User: The target is an AMP-binding protein from Streptomyces, possibly just one domain of it. Where does this 93-residue minibinder sit on it?

Target sequence: TTFVDLFEQRVRQAPQATAAEFGDHSLTYDQLNTRANQLARWLITQGVGPEKRVAISLPRSLDWLIAVLAVMKSGGA

Starting design: SPPAAYAYDFDEEGRLLREEPYSPEARPLSPEELAEAGRFFARESRRRRAAPAEIELEDGSVLLLFMGRRSRRRLGRELARRVLGISPEELRQ

In silico complex, binder last:
Amino acid sequence: TTFVDLFEQRVRQAPQATAAEFGDHSLTYDQLNTRANQLARWLITQGVGPEKRVAISLPRSLDWLIAVLAVMKSGGA
Amino acid sequence: SPPAAYAYDFDEEGRLLREEPYSPEARPLSPEELAEAGRFFARESRRRRAAPAEIELEDGSVLLLFMGRRSRRRLGRELARRVLGISPEELRQ
């Protein structure tokens, strides 16, 4: 059982619960999952996959968490 | 709105293979920052165990560096508590 599996199970169990906060901003599990899946699909089209050397730059924010999850989701394909 | 993310793919010698912005707000790395990422991948590719890394850039943004399944699994364990509230005890269940 991977972290992504457990995360997606939590999304199904409590989609509207707050998953993360940064400053005045927050994301529910459903929102976080949706945004991470969108980025993950894009990363896959760019050739990201298991065993690839990937760097992602972004502001420190909730986008950081979206990106980390997206990379983890893209490695499972 | 989409994350202001910029993605980079490197080879095992640290050469840049591809770069693409995810959204129009994404800012590309400078040549110096790209060279630093390249040095990381060249160095870590010669090691048996690679860990994920995070580099704080001068403008306060972050560069996330990933390689291999082991790197991703290690990060997943680190995030279980932060995102799912799973303690080490719960993880062992």
């Amino acid at each position: 059982t991977t972290f992504v599996d457990l995360f997606e199970q939590r999304v199904r169990q409590a989609p509207q619960a707050t998953a993360a906060e940064f400053g005045d901003h927050s994301l529910t599990y459903d929102q976080l999952n949706t945004r991470a899946n969108q980025l993950a699909r894009w990363l896959i089209t760019q050739g990201v996959g298991p065993e690839k050397r990937v760097a992602i730059s972004l502001p420190r924010s909730l986008d950081w968490l979206i990106a980390v999850l997206a990379v983890m989701k893209s490695g499972g394909a | 709105s989409p994350p202001a993310a910029y993605a980079y793919d490197f080879d095992e010698e640290g050469r840049l293979l591809r770069e693409e912005p995810y959204s129009p707000e994404a800012r590309p790395l400078s040549p110096e920052e790209l060279a630093e990422a390249g040095r990381f991948f060249a160095r870590e590719s010669r090691r048996r165990r690679a860990a994920p890394a995070e580099i704080e850039l001068e403008d306060g943004s972050v560069l996330l560096l990933f390689m291999g399944r082991r790197s991703r699994r290690r990060l997943g364990r680190e995030l279980a508590r932060r995102v799912l509230g799973i303690s080490p005890e719960e993880l062992r269940q």

Model: The site centres on the target strand running from V54 to L58. Two binder strands pair with it through backbone hydrogen bonds, while other parts of the binder lie against the surrounding helices and loops. All structures and binding outcomes here are computed, not measured.

User: The binder's S1, at its loop-like start, grazes target R35. What does S to V at position 1 do to complex formation?

Model: Complex formation is predicted to be disfavoured, so the starting sequence remains the working design. V1 makes a backbone hydrogen bond to target R35, but binder R72 loses its hold on target V71 and G75. Those distant losses may matter, though their link to the swap is unclear.

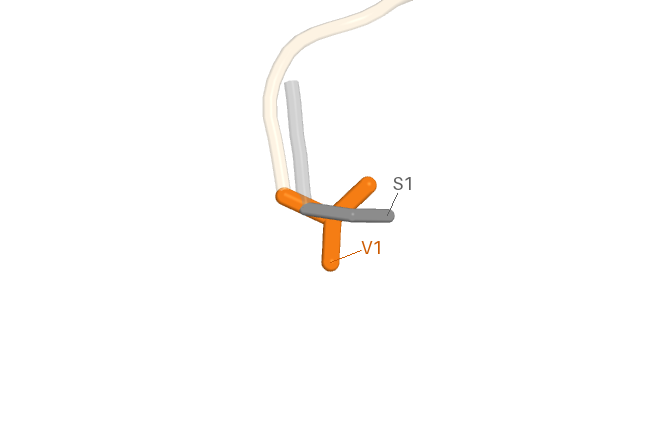
S to V at position 1, with no target residue near enough to draw; close-ups show the old side chain in gray, the new in orange and target residues in blue. These views use one predicted model apiece and draw its polar contacts as dashes; the discussion ignores those that don't recur across predictions.

User: Binder L79, in the second helix, rests against target F3, W64 and V68. Does binding rise after L to I at position 79?

Model: No, predicted binding stays about flat, and L79 stays. Isoleucine keeps target F3 and W64 and trades V68 for L65. This hydrophobic patch seems to accept either branching pattern.

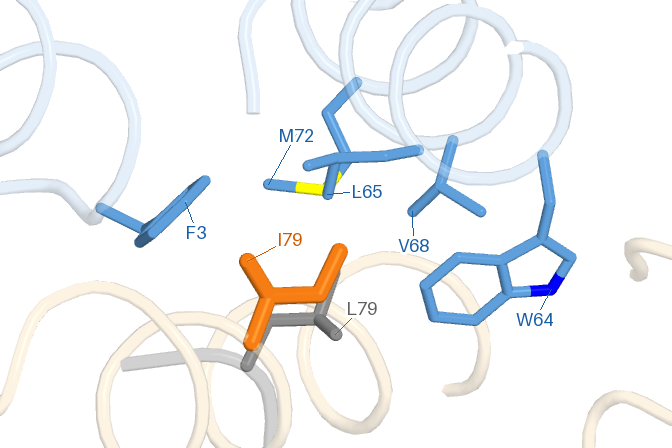
L to I at position 79, with target F3, W64, L65, V68 and M72.

User: In the binder's first strand, A7 touches target W42. Does A to L at position 7 enhance binding?

Model: Yes, it is predicted to enhance binding, and this mutant becomes the working design. Leucine still meets target W42 and also reaches L43, Q46 and V48. The longer side chain probably fills a largely nonpolar space that alanine's methyl group leaves open.

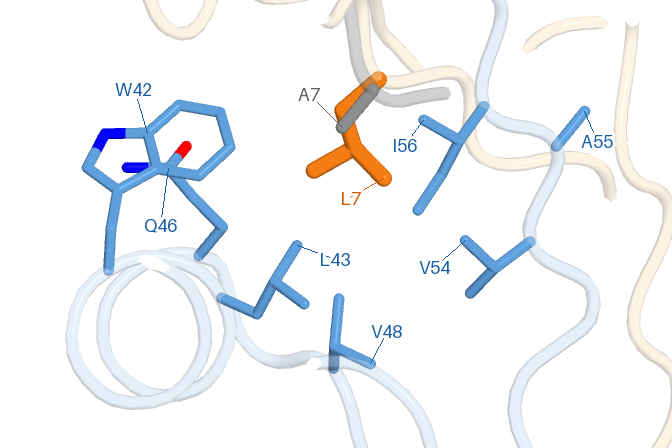
A to L at position 7, with target W42, L43, Q46, V48 and V54 to I56.

User: Binder L65, in the fourth strand, lies against target A55. Will the target be bound less tightly after L to E at position 65?

Model: No, about equally tightly in the model, so leucine is kept. Glutamate only brushes target V54 and A55. Strand pairing runs through the neighbouring binder residues 64 and 66, which may explain why this side chain matters little.

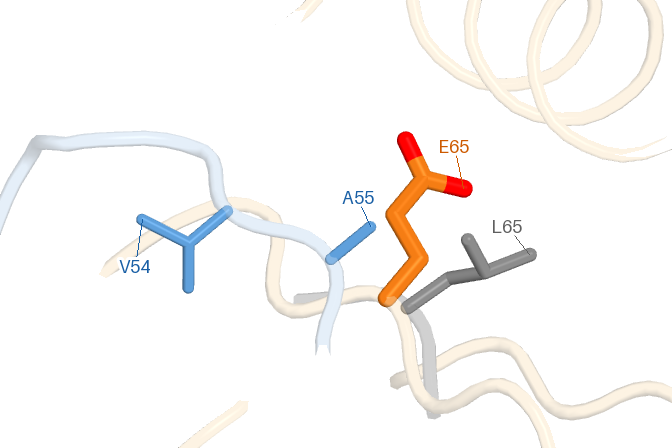
L to E at position 65, with target V54 and A55.

User: Next door, binder F66 pairs its backbone with target V54 and contacts V68 and V71. Predict the effect of F to M at position 66.

Model: Complex formation is predicted to be essentially unaffected, and F66 remains. Methionine preserves the backbone pairing and nestles against target V54 and V71. A flexible hydrophobic chain can apparently stand in for the ring.

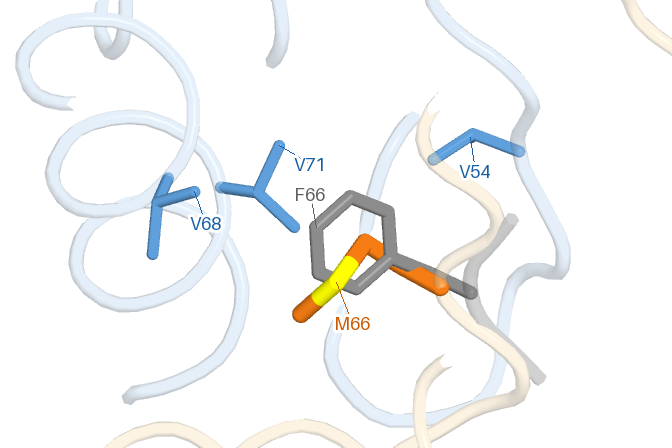
F to M at position 66, with target V54, V68 and V71.

User: In the binder's third strand, E54 touches and hydrogen-bonds to target W64. Determine whether binding rises after E to V at position 54.

Model: No, it is predicted to stay level, and the swap is set aside. The binder's new valine has no lasting contact with the target. Either the glutamate contributes little, or gains elsewhere, such as a salt bridge from binder D9 to target K52, offset its loss.

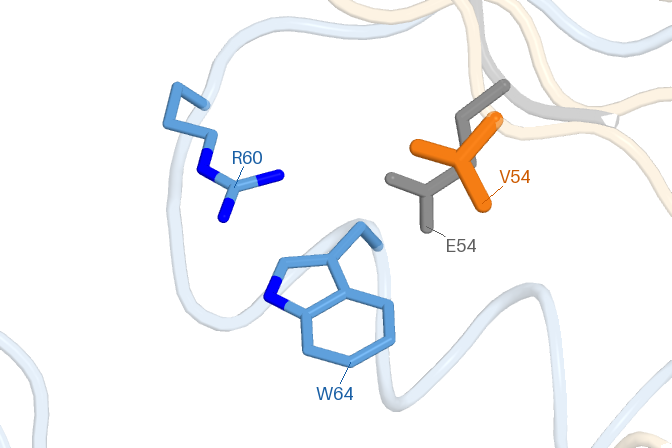
E to V at position 54, with target R60 and W64.

User: Binder E90, in the tail, only skims target L6. Does the mutant with E to Q at position 90 bind better?

Model: No, predicted binding is practically unaltered, so the working design stands. Glutamine finds no steady partner, which suggests that the charge here does little for the interface.

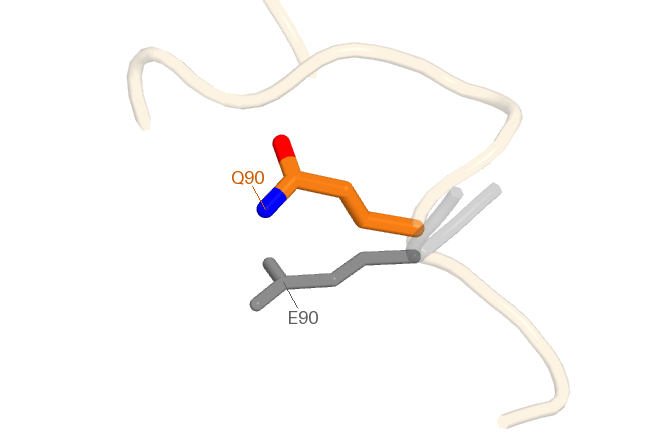
E to Q at position 90, with no target residue close enough to draw.

User: Binder E20, in the second strand, leans on target W42. Is the target held less tightly after E to G at position 20?

Model: No, it is predicted to be held about as tightly, and E20 is retained. Glycine, having no side chain, hardly reaches target W42. Binder L7 and Y22 also cover that tryptophan in the working design, perhaps making this contact dispensable.

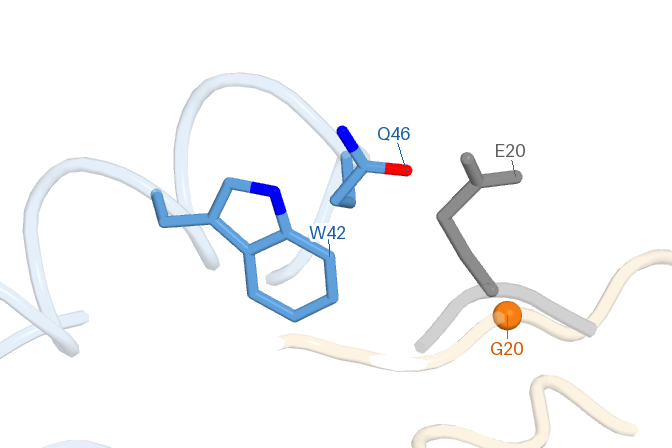
E to G at position 20, with target W42 and Q46.

User: The binder's loop residue Y22 sits against target L39 and W42. How does Y to F at position 22 affect complex formation?

Model: The prediction is that it is disfavoured, so tyrosine stays. Phenylalanine keeps both contacts and adds target Q38, while binder L64 loses target W64. The missing hydroxyl may help position the ring or suit a partly exposed spot, but it has no identified hydrogen bond to the target, and the contacts leave the drop unexplained.

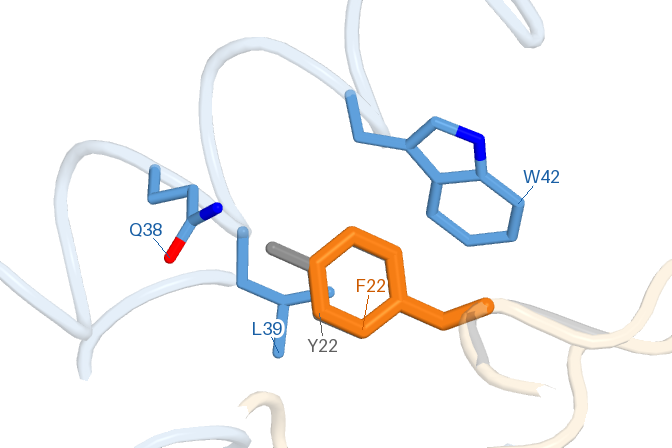
Y to F at position 22, with target Q38, L39 and W42.

User: Another binder loop residue, L29, touches target S57. Does binding go up with L to H at position 29?

Model: No, it is predicted to fall, and the swap is dropped. Histidine keeps the contact and adds a hydrogen bond to target S57, while binder A4 loses its backbone bond to target D63. The new bond may not repay the cost of taking a polar ring out of water, or the ring may disturb nearby packing.

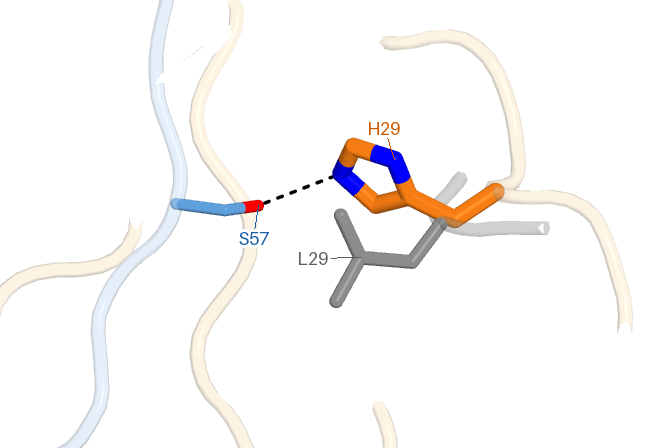
L to H at position 29, with target S57 and the old binder laid onto the new pose.

User: In the binder's second helix, L75 meets target V68. Does L to Q at position 75 strengthen binding?

Model: No, computed binding is much the same, and L75 is kept. Glutamine makes no persistent target contact, while a salt bridge appears between binder E56 and target R60. The leucine contact may be minor, or its loss may be compensated.

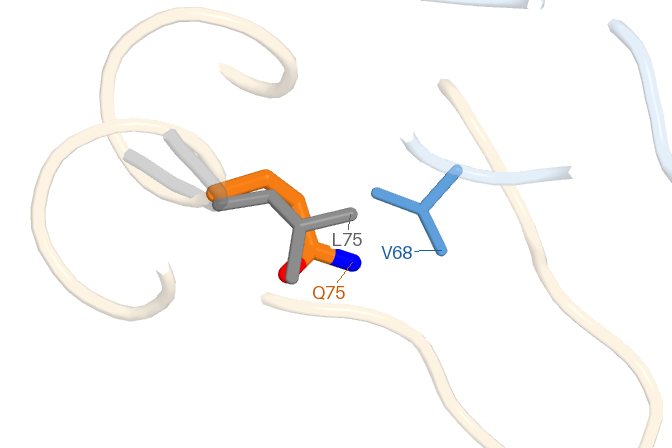
L to Q at position 75, with target V68.

User: The binder's C-terminal Q93 has no stable contact with the target. Will Q to R at position 93 loosen binding?

Model: No, the model has the target bound about equally tightly, and the working design is unchanged. Arginine likewise settles on nothing, so its charge probably just faces solvent.

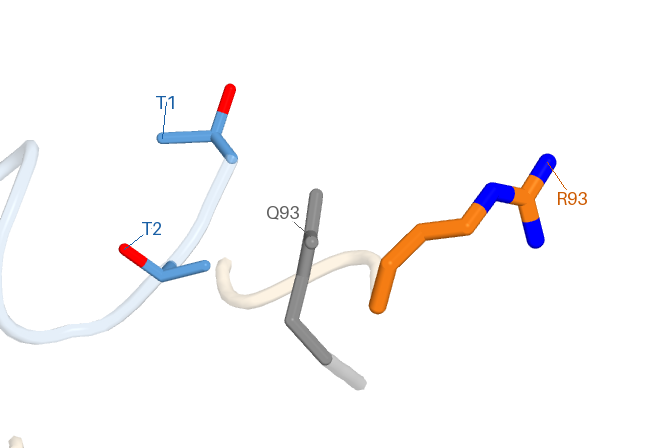
Q to R at position 93, with target T1 and T2.

User: Binder R18, in the second strand, lies against target Q46 and hydrogen-bonds to both its side chain and its backbone. Predict the outcome of R to H at position 18.

Model: Complex formation is predicted to be favoured, and H18 joins L7 in the working design. Histidine keeps only the bond to the side chain of target Q46. Elsewhere, binder L7 gains target V54, binder E20 regains target Q46, and binder D9 forms a salt bridge with target K52. A compact residue may let its neighbours settle closer, although some of these contacts also appear in mutants with no predicted gain.

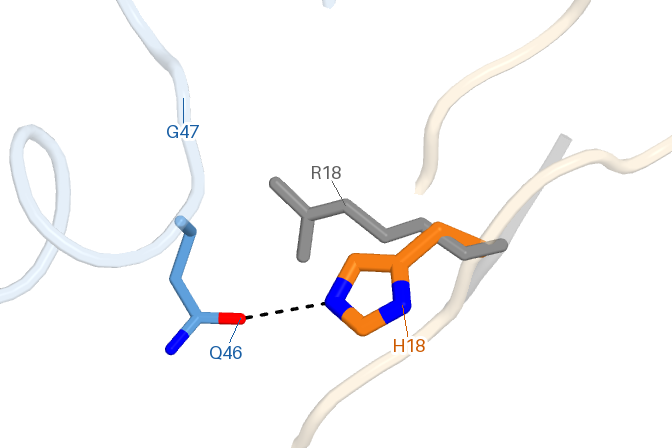
R to H at position 18, with target Q46 and G47.

User: So binder D9, in the first strand, now has a salt bridge to target K52. Determine whether binding rises after D to R at position 9.

Model: Yes, it is predicted to rise, and R9 is carried forward. Arginine gives up the salt bridge and puts a like charge near target K52, but it hydrogen-bonds to the backbone of target Q46 and lies along G47 and V48. Binder F10 also regains its backbone pairing with target R53, though the binder's N-terminal loop sheds some contacts. The long side chain's fit against the target loop plausibly outweighs the repulsion.

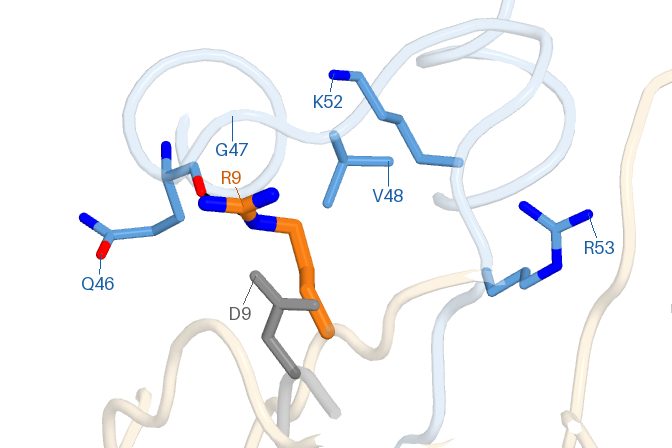
D to R at position 9, with target Q46, G47, V48, K52 and R53.

User: Binder R72, in the second helix, hydrogen-bonds to the backbone of target G49 and K52 and touches V71. Does R to Y at position 72 enhance binding?

Model: No, binding is predicted to be roughly unaltered, so R72 stays. Tyrosine loses those hydrogen bonds and spreads over target V71, M72 and G75. Broader packing seems to make up for the polar interactions.

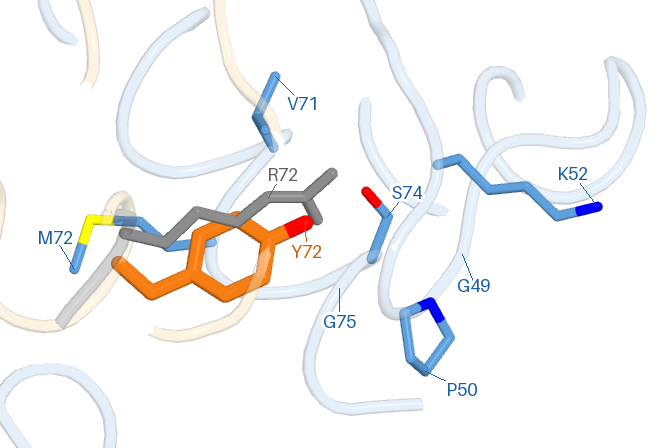
R to Y at position 72, with target G49, P50, K52, V71, M72, S74 and G75.

User: In the binder's first helix, F41 covers target R53, V54 and A55. Will the target be bound less tightly after F to L at position 41?

Model: Yes, less tightly according to the prediction, so phenylalanine is retained. Leucine only grazes target V54, and binder M67 loses its contact with target R53. The smaller side chain probably cannot span the gap from this helix to the target strand as the broad ring does.

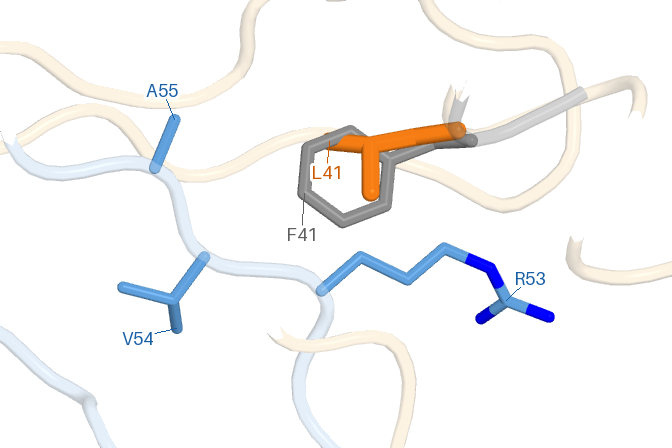
F to L at position 41, with target R53, V54 and A55.

User: Which design comes out best overall?

Model: The one with A to L at position 7, R to H at position 18 and D to R at position 9. It is predicted to bind far better than the starting design, with a confidently modelled interface.

Final design: SPPAAYLYRFDEEGRLLHEEPYSPEARPLSPEELAEAGRFFARESRRRRAAPAEIELEDGSVLLLFMGRRSRRRLGRELARRVLGISPEELRQ

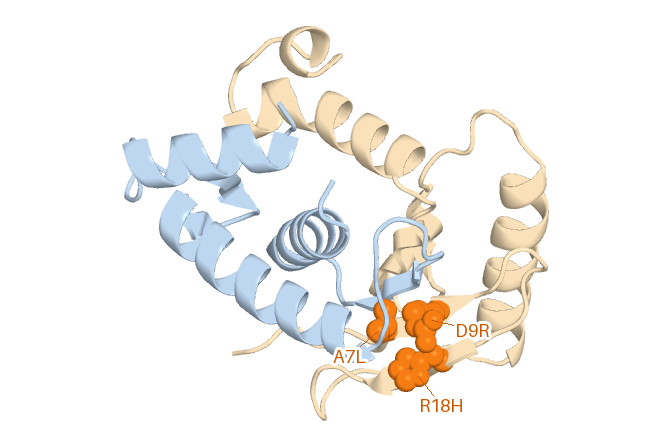
The whole final complex, with the target pale blue, the binder pale orange and the side chains that differ from the start as orange spheres.

User: What does this target want from a binder?

Model: The predictions favour a binder that pairs its backbone with the target from R53 to L58, using binder positions 6, 8, 10, 62, 64 and 66. Binder V83 and L84 also cover the hydrophobic patch around target F3 and F7, though no swap tests them.

The predicted gains all cluster around target W42 to V48. That region favours a sizeable hydrophobic side chain at binder position 7, arginine at 9 to reach the target backbone, and a compact hydrogen-bonding histidine at 18. Binder positions 66 and 79 accept the other hydrophobic residues tried, while the swaps at 20, 54, 65, 72, 75, 90 and 93 make little predicted difference.

In the binder, the predictions argue against shrinking the ring at 41, removing the tyrosine hydroxyl at 22, or placing histidine at 29 or valine at 1. They also caution against valuing a hydrogen bond or salt bridge in isolation, since a close fit to this target appears to matter more.